The starting design was a 72-residue minibinder, modelled against a flavin reductase like domain-containing protein.

Target: MVGSFASGLTVVTATTPEGPVGVTCQSFASVSLDPPLVLVVLARSSRAWPRVREAGRFCVNVLAEHQQELSTRMASRGVDKFAGVGWTASPATGAPRLDGAVAHVDCAIDAVHEAGDHDVVVGRVLALAEGPGGADAPPLLFHRGAYRRLG

Starting design: SEDLSDAEIGRRLARLQDNHQIGPPPPNEAARKKVIEIFRENVRKSSGERRRILRRGLRRHERLYEENFLNR

Computed backbone of the complex, before any changes:
Amino acid sequence: MVGSFASGLTVVTATTPEGPVGVTCQSFASVSLDPPLVLVVLARSSRAWPRVREAGRFCVNVLAEHQQELSTRMASRGVDKFAGVGWTASPATGAPRLDGAVAHVDCAIDAVHEAGDHDVVVGRVLALAEGPGGADAPPLLFHRGAYRRLG
Amino acid sequence: SEDLSDAEIGRRLARLQDNHQIGPPPPNEAARKKVIEIFRENVRKSSGERRRILRRGLRRHERLYEENFLNR
Repeated sequence: MVGSFASGLTVVTATTPEGPVGVTCQSFASVSLDPPLVLVVLARSSRAWPRVREAGRFCVNVLAEHQQELSTRMASRGVDKFAGVGWTASPATGAPRLDGAVAHVDCAIDAVHEAGDHDVVVGRVLALAEGPGGADAPPLLFHRGAYRRLG
Repeated sequence: SEDLSDAEIGRRLARLQDNHQIGPPPPNEAARKKVIEIFRENVRKSSGERRRILRRGLRRHERLYEENFLNR
């Protein structure tokens, strides 16, 4: 049995000439305060990741506790991920800021580190927008293959 | 949000991470090791309150690594 610790969920989004792209990402961390750097860990098999890499700019959308369907949708293949999904373009990056998220972390790609079948992507944060409730809003958590709520 | 300084962005991200446990189990061992390496390097390059904050993040990641590999 693996994974006894609950963790937050994010969706990494970018804008391409062909439209918005996005992918659910469980791995997100703040790794430097000044300069403000974050990281996400993205599968090399993802169809979205090469598009995010080409864009060079992305948004990390920290999901709120009610956003299980969005998380599942953005993790899926063979669906129109953005059908019926509300978002606004980030003024800093153009990337979709998904409606309802706890926070939107707008980044430029700073470094990409190969790590087996994933890449560790370091983002230089250009802008931060917080949803209603700010840092205190309840996050969507994922634990042992299932969604959880904090508290 | 466009008016926030880099330092203020960093503080808000640290608070967000602490309050809502946004973070990681990286999906594989190589990724977990790389994430820890990046954290350790940034801790080493920091000082004062920034270092204390980053150390807290690093300890969280180390704990997730141990829990994900310990068969309980």

The binder's first helix lay across the target's V38, V105, V125 and L128, and a short strand paired with target F28. Its second helix covered target V31, L39 and V120, and its third reached L33 and F5. Every structure and binding outcome here came from computation, with nothing measured in an assay. Each round edited the parent, the best design so far.

## Round 1

R15K+N19D+N28A+K34L changed four contact points. Binder R15 had touched target A135, N19 had hydrogen-bonded to target D136, N28 to target A115 and D117, and K34 had lain against target H113 and V120.

Probably, these edits left the binder holding the target far less tightly. No reliable pose emerged, so lost hydrogen bonds were only a possible cause.

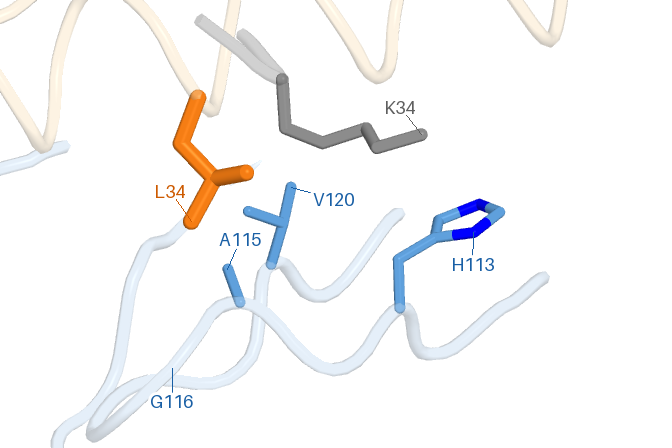
K34L near target H113 and V120, with the old side chain gray, the new one orange and target residues blue. Throughout, dashed lines are the polar contacts of just the one model drawn; the description keeps to bonds found in a majority of the models.

## Round 2

P24G+K34Q+F39Y+L54E altered residues resting on the target's S27, H113/V120, A29/V31 and V31–L33, respectively.

The predicted outcome was a loss of binding. Each replacement formed a hydrogen bond, but binder E54 gave up leucine's packing. Putting a charge on that greasy patch may have outweighed the gains.

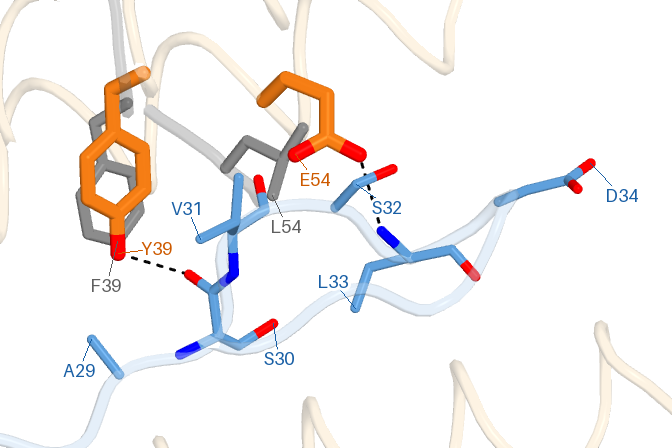
L54E and F39Y along target A29–D34.

## Round 3

N28G+A31L+K34M revisited the binder's N28 and K34, and enlarged its A31, which had grazed target V41, A115 and V120.

The model indicated severely impaired binding. Binder L31 packed more extensively, but G28 made no lasting contact and P27 lost target V41 and H118. Leucine may have crowded out a loop already missing its hydrogen bonds.

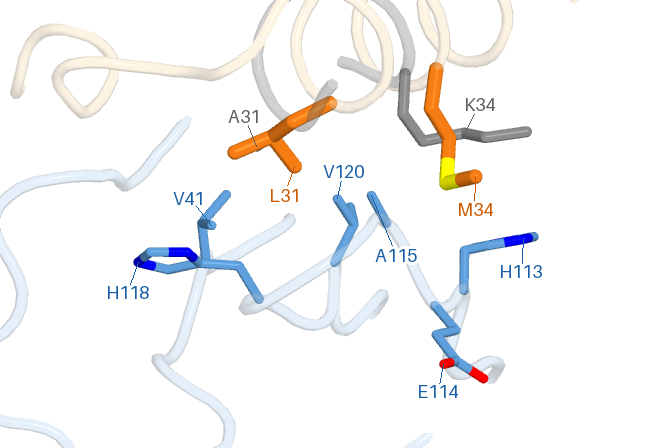
K34M and A31L near target V41, H113, A115 and V120.

## Round 4

In Q17M+P25S+I38N+I53Y, binder Q17 had hydrogen-bonded to target S30's backbone, and P25 had skimmed target S27. I38 had sat on target V31 and L39, and I53 on target L33.

Binding probably became much weaker. Despite new bonds from binder S25 and Y53, M17 lost its hydrogen bond and N38 hardly reached the target. Asparagine likely suited that hydrophobic surface poorly.

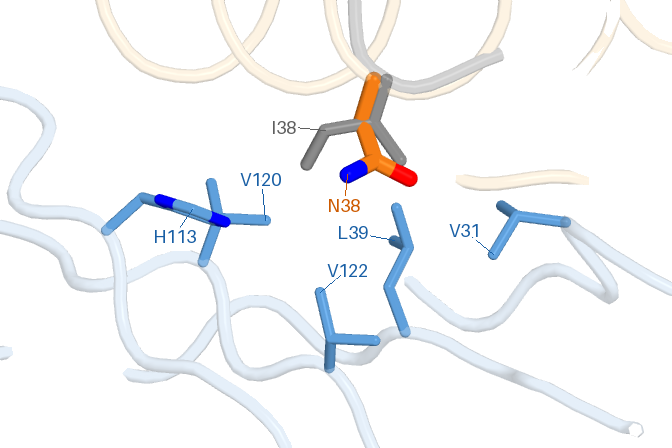
I38N facing target V31 and L39.

## Round 5

R12G+A30F+A31N+N42Q replaced binder R12, which had touched target L128 and salt-bridged to E130. Binder A30 and A31 had faced target A115, and N42 had met target V31 and S32.

The computed outcome was a large loss of binding, with no dependable pose. Glycine may have loosened the first helix, or larger side chains may have crowded the second.

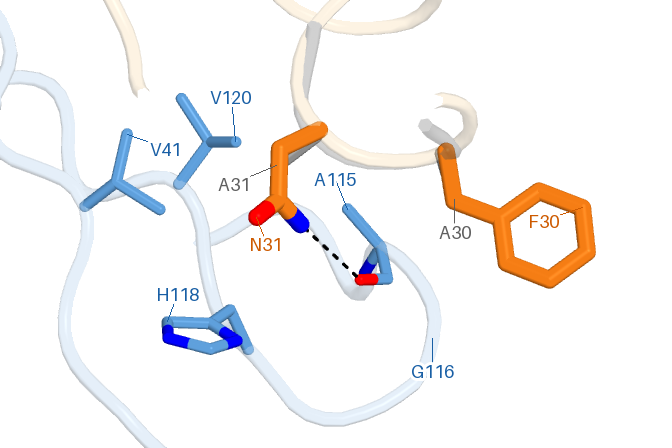
A31N and A30F near target A115 and V120.

## Round 6

In L4P+D6F+I53A+R63S, binder D6 had touched target P36 and salt-bridged to R124. L4 had brushed target L128, I53 had met target L33, and R63 had lacked a steady partner.

Modelled binding was badly impaired. Binder F6 kept only target P36, while P4 lost contact and A53 nearly did. These small losses may have added up.

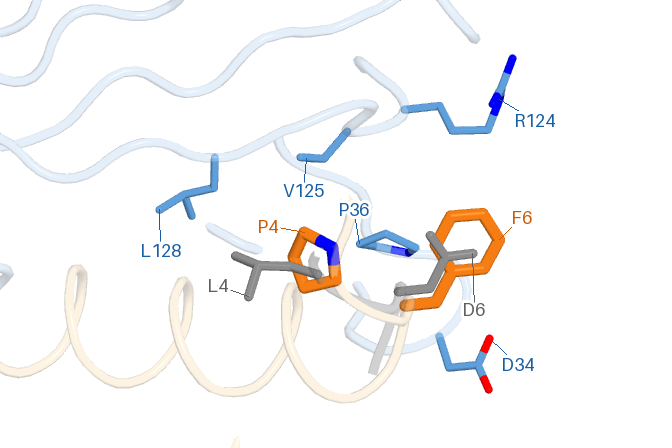
D6F and L4P near target P36, R124 and L128.

## Round 7

Q21Y+P27W+I38F+I53L changed binder Q21, lightly touching target S7 and G8, and P27, seated on target V41 and H118. It also replaced I38 and I53, on the target's V31/L39 and L33.

The binder probably held less tightly. Its W27 found no stable contact, and F38 shifted toward target H113 and V120, which binder K34 lost. The large rings seemed to displace existing packing.

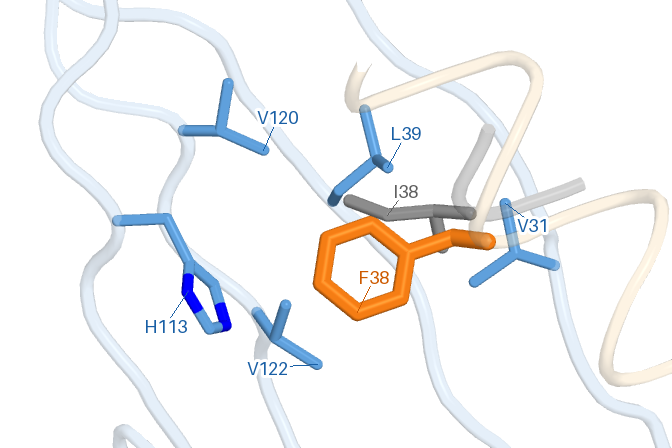
I38F among target L39, H113, V120 and V122.

## Round 8

R12I+P25F+F39Y changed the binder's salt-bridging partner for target E130, its light contact with target S27, and its ring on target A29 and V31.

The predicted outcome was no real change in binding. Binder I12 still packed on target L128, F25 met target Q26, and Y39 hydrogen-bonded to target S30's backbone. The salt bridge appeared dispensable, at least alongside these gains.

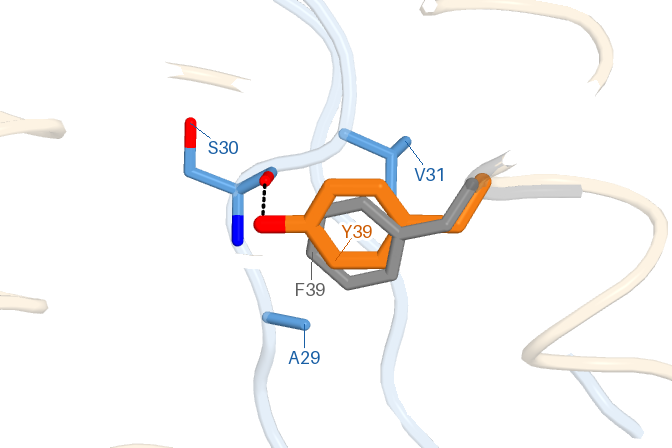
F39Y beside target A29, S30 and V31.

## Round 9

D6Y+L13F+N19L replaced binder D6, paired with target R124; L13, nestled on target V38, V105 and V125; and N19, bonded to target D136.

The model returned greatly impaired binding. Both polar links vanished, and binder F13 traded target V125 for F28 and S30. The ring may have fitted poorly among the valines, though its effect was not isolated.

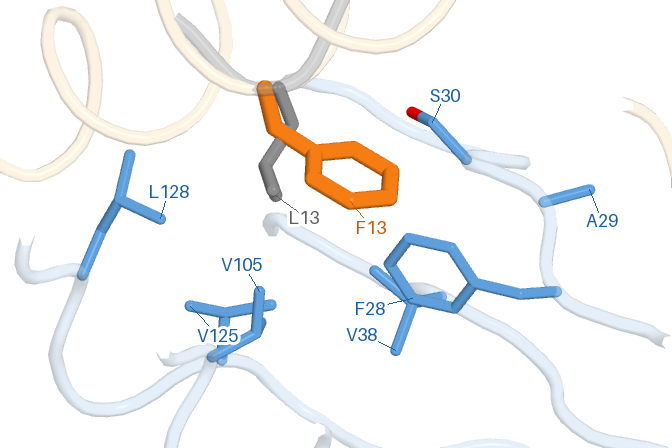
L13F among target F28, V38, V105 and V125.

## Round 10

D6V+I22K+N68S+N71Q again changed the partner of target R124, along with binder I22, on target F28 and V62. Binder N68 and N71 had made little or no contact.

Binding probably stayed about as tight. Binder V6 packed on target D34 and P36, while K22 lost isoleucine's packing. Losing the R124 salt bridge therefore seemed insufficient to explain rounds 6 and 9.

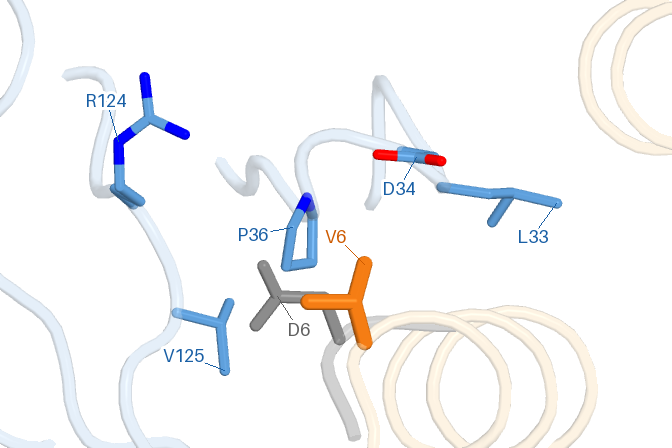
D6V near target D34, P36 and R124.

## Round 11

In E2D+L16F+N19Q+R50A, binder E2 had touched target P91, L16 target A103, and N19 target D136. R50 had lain on target L33 and salt-bridged to D34.

The computed outcome was essentially unchanged binding. Binder F16 reached target V62, V102 and P139, and D2 paired with target R97, perhaps offsetting the polar links lost at positions 19 and 50.

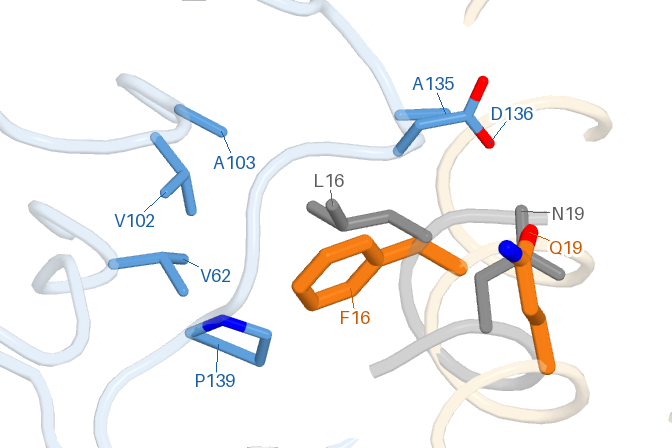
L16F and N19Q near target V62, V102, D136 and P139.

## Round 12

I22M+P24S+R50A changed binder I22, on target F28 and V62; P24, on target S27; and R50, on target L33 and D34.

The model showed improved binding, and this design became the parent. Binder M22 kept its partners and added target G8, while S24 and A50 held target S27 and L33. Flexible methionine may have filled the site better, though no edit was tested alone.

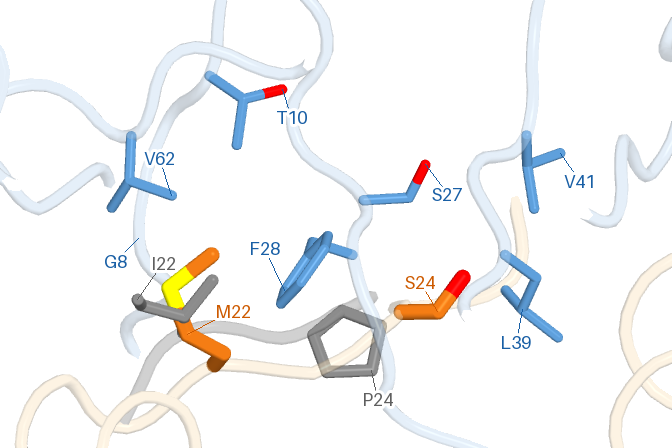
I22M and P24S near target G8, S27, F28 and V62.

## Round 13

L4F+F39T+L54S enlarged binder L4, at the edge of target L128, and shrank F39 and L54, which had covered the target's A29/V31 and V31–L33.

This probably left the binder much more loosely bound. Its F4 packed on target L128, but T39 and S54 largely lost touch. Small polar side chains likely left the hydrophobic patch uncovered.

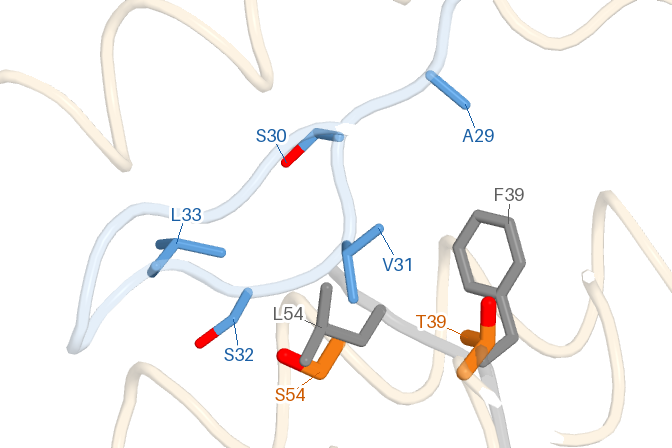
L54S and F39T along target A29–L33.

## Round 14

In G10F+G23D+P25Y+V35L, binder G10 had grazed target L33 and P36, and G23 had backbone-paired with target F28. P25 had touched target S7 and Q26, and V35 target L39 and V120.

The predicted outcome was no appreciable change in binding. Binder D23 lost the pairing, but F10 packed on target S32 and L33, Y25 bonded to target S27, and L35 kept valine's contacts. Gains and losses apparently balanced.

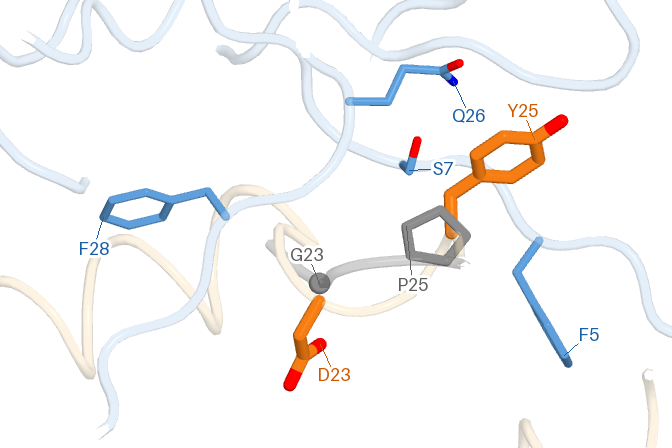
P25Y and G23D near target S7, Q26 and F28.

## Round 15

L16Y+Q21R+P25E+R32Q replaced residues touching the target's A103, L150 and S7/Q26, respectively, plus binder R32, which had no regular contact.

Modelled binding improved, making this the new parent. Binder Y16 packed on target V102, A135 and P139 and hydrogen-bonded to A137's backbone. E25's backbone bonded to target S27, while R21 and Q32 contributed little contact. Tyrosine's hydroxyl, absent from round 11's phenylalanine, was a plausible but unisolated cause.

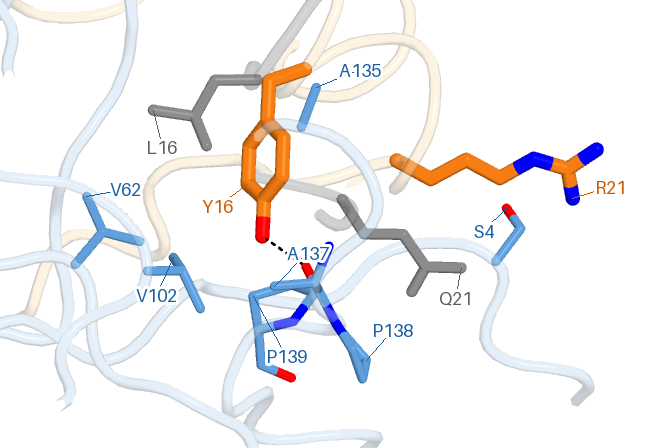
L16Y and Q21R, with target S4, V102, A137 and P139.

## Round 16

In E2I+R12M+R21K+S24T, binder E2 had lacked steady contact, R12 had paired with target E130, R21 had brushed target A6, and S24 had touched target S27 and F28.

Binding probably weakened. Binder I2 gained target A127, K21 and T24 kept their contacts, and M12 lost the salt bridge. Since round 8 had tolerated that loss, the contacts offered no clear explanation.

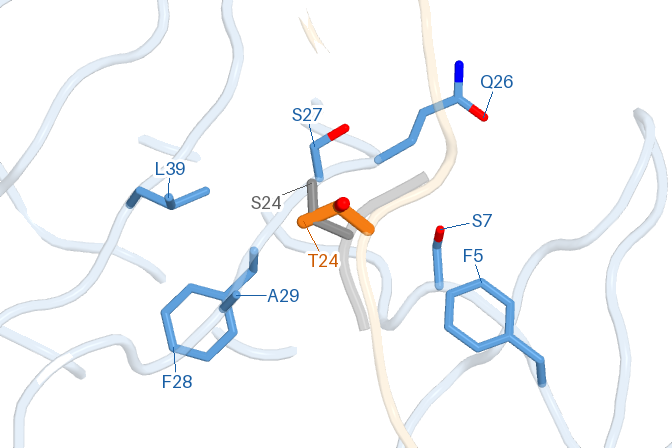
S24T beside target S27 and F28.

## Round 17

A7E+R12H+N28G+L64Y changed binder A7, skimming target L33; R12, paired with target E130; N28, bonded to target A115 and D117; and L64, on target F5.

The computed outcome was a loss of binding. Binder E7 and Y64 kept their contacts and H12 hydrogen-bonded to target E130, but G28 disengaged and P27 lost target V41. As in round 3, the loop may have lost its anchor.

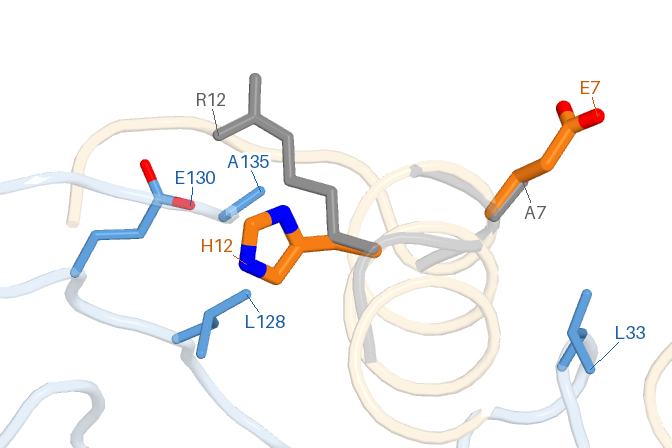
R12H and A7E near target L33, L128 and E130.

## What the target favored

The best design came from round 15, carried L16Y+Q21R+I22M+P24S+P25E+R32Q+R50A, and was predicted to bind better than the start.

Final design: SEDLSDAEIGRRLARYQDNHRMGSEPPNEAAQKKVIEIFRENVRKSSGEARRILRRGLRRHERLYEENFLNR

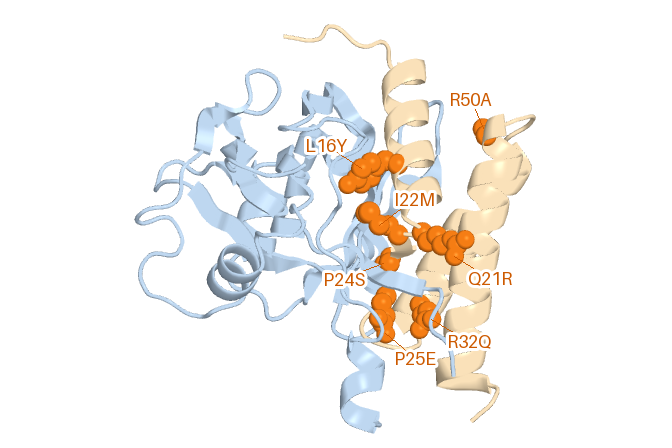
The final complex, with the target pale blue, the binder pale orange and changed side chains as orange spheres.

Because edits came in groups, the lessons were inferences. The predictions favored hydrophobic cover over the target's strands and neighboring L33: leucine at binder 13 for target V105 and V125, isoleucine at 38 and an aromatic ring at 39 for target V31, and leucine at 54 for target V31 and L33.

They also favored binder M22 reaching target G8 and F28, and Y16 combining packing with a hydrogen bond to target A137. Binder P27, N28 and K34 looked worth keeping against the target's H113–V120 stretch, since every round that changed one lowered predicted binding.

The salt bridges from binder positions 6, 12 and 50 looked more negotiable. The predictions argued against polar replacements at binder 38 and 54, a small residue at 39, and extra bulk at 13, 27 or 31. New hydrogen bonds did not appear to make up for lost hydrophobic packing on target V31 and L33.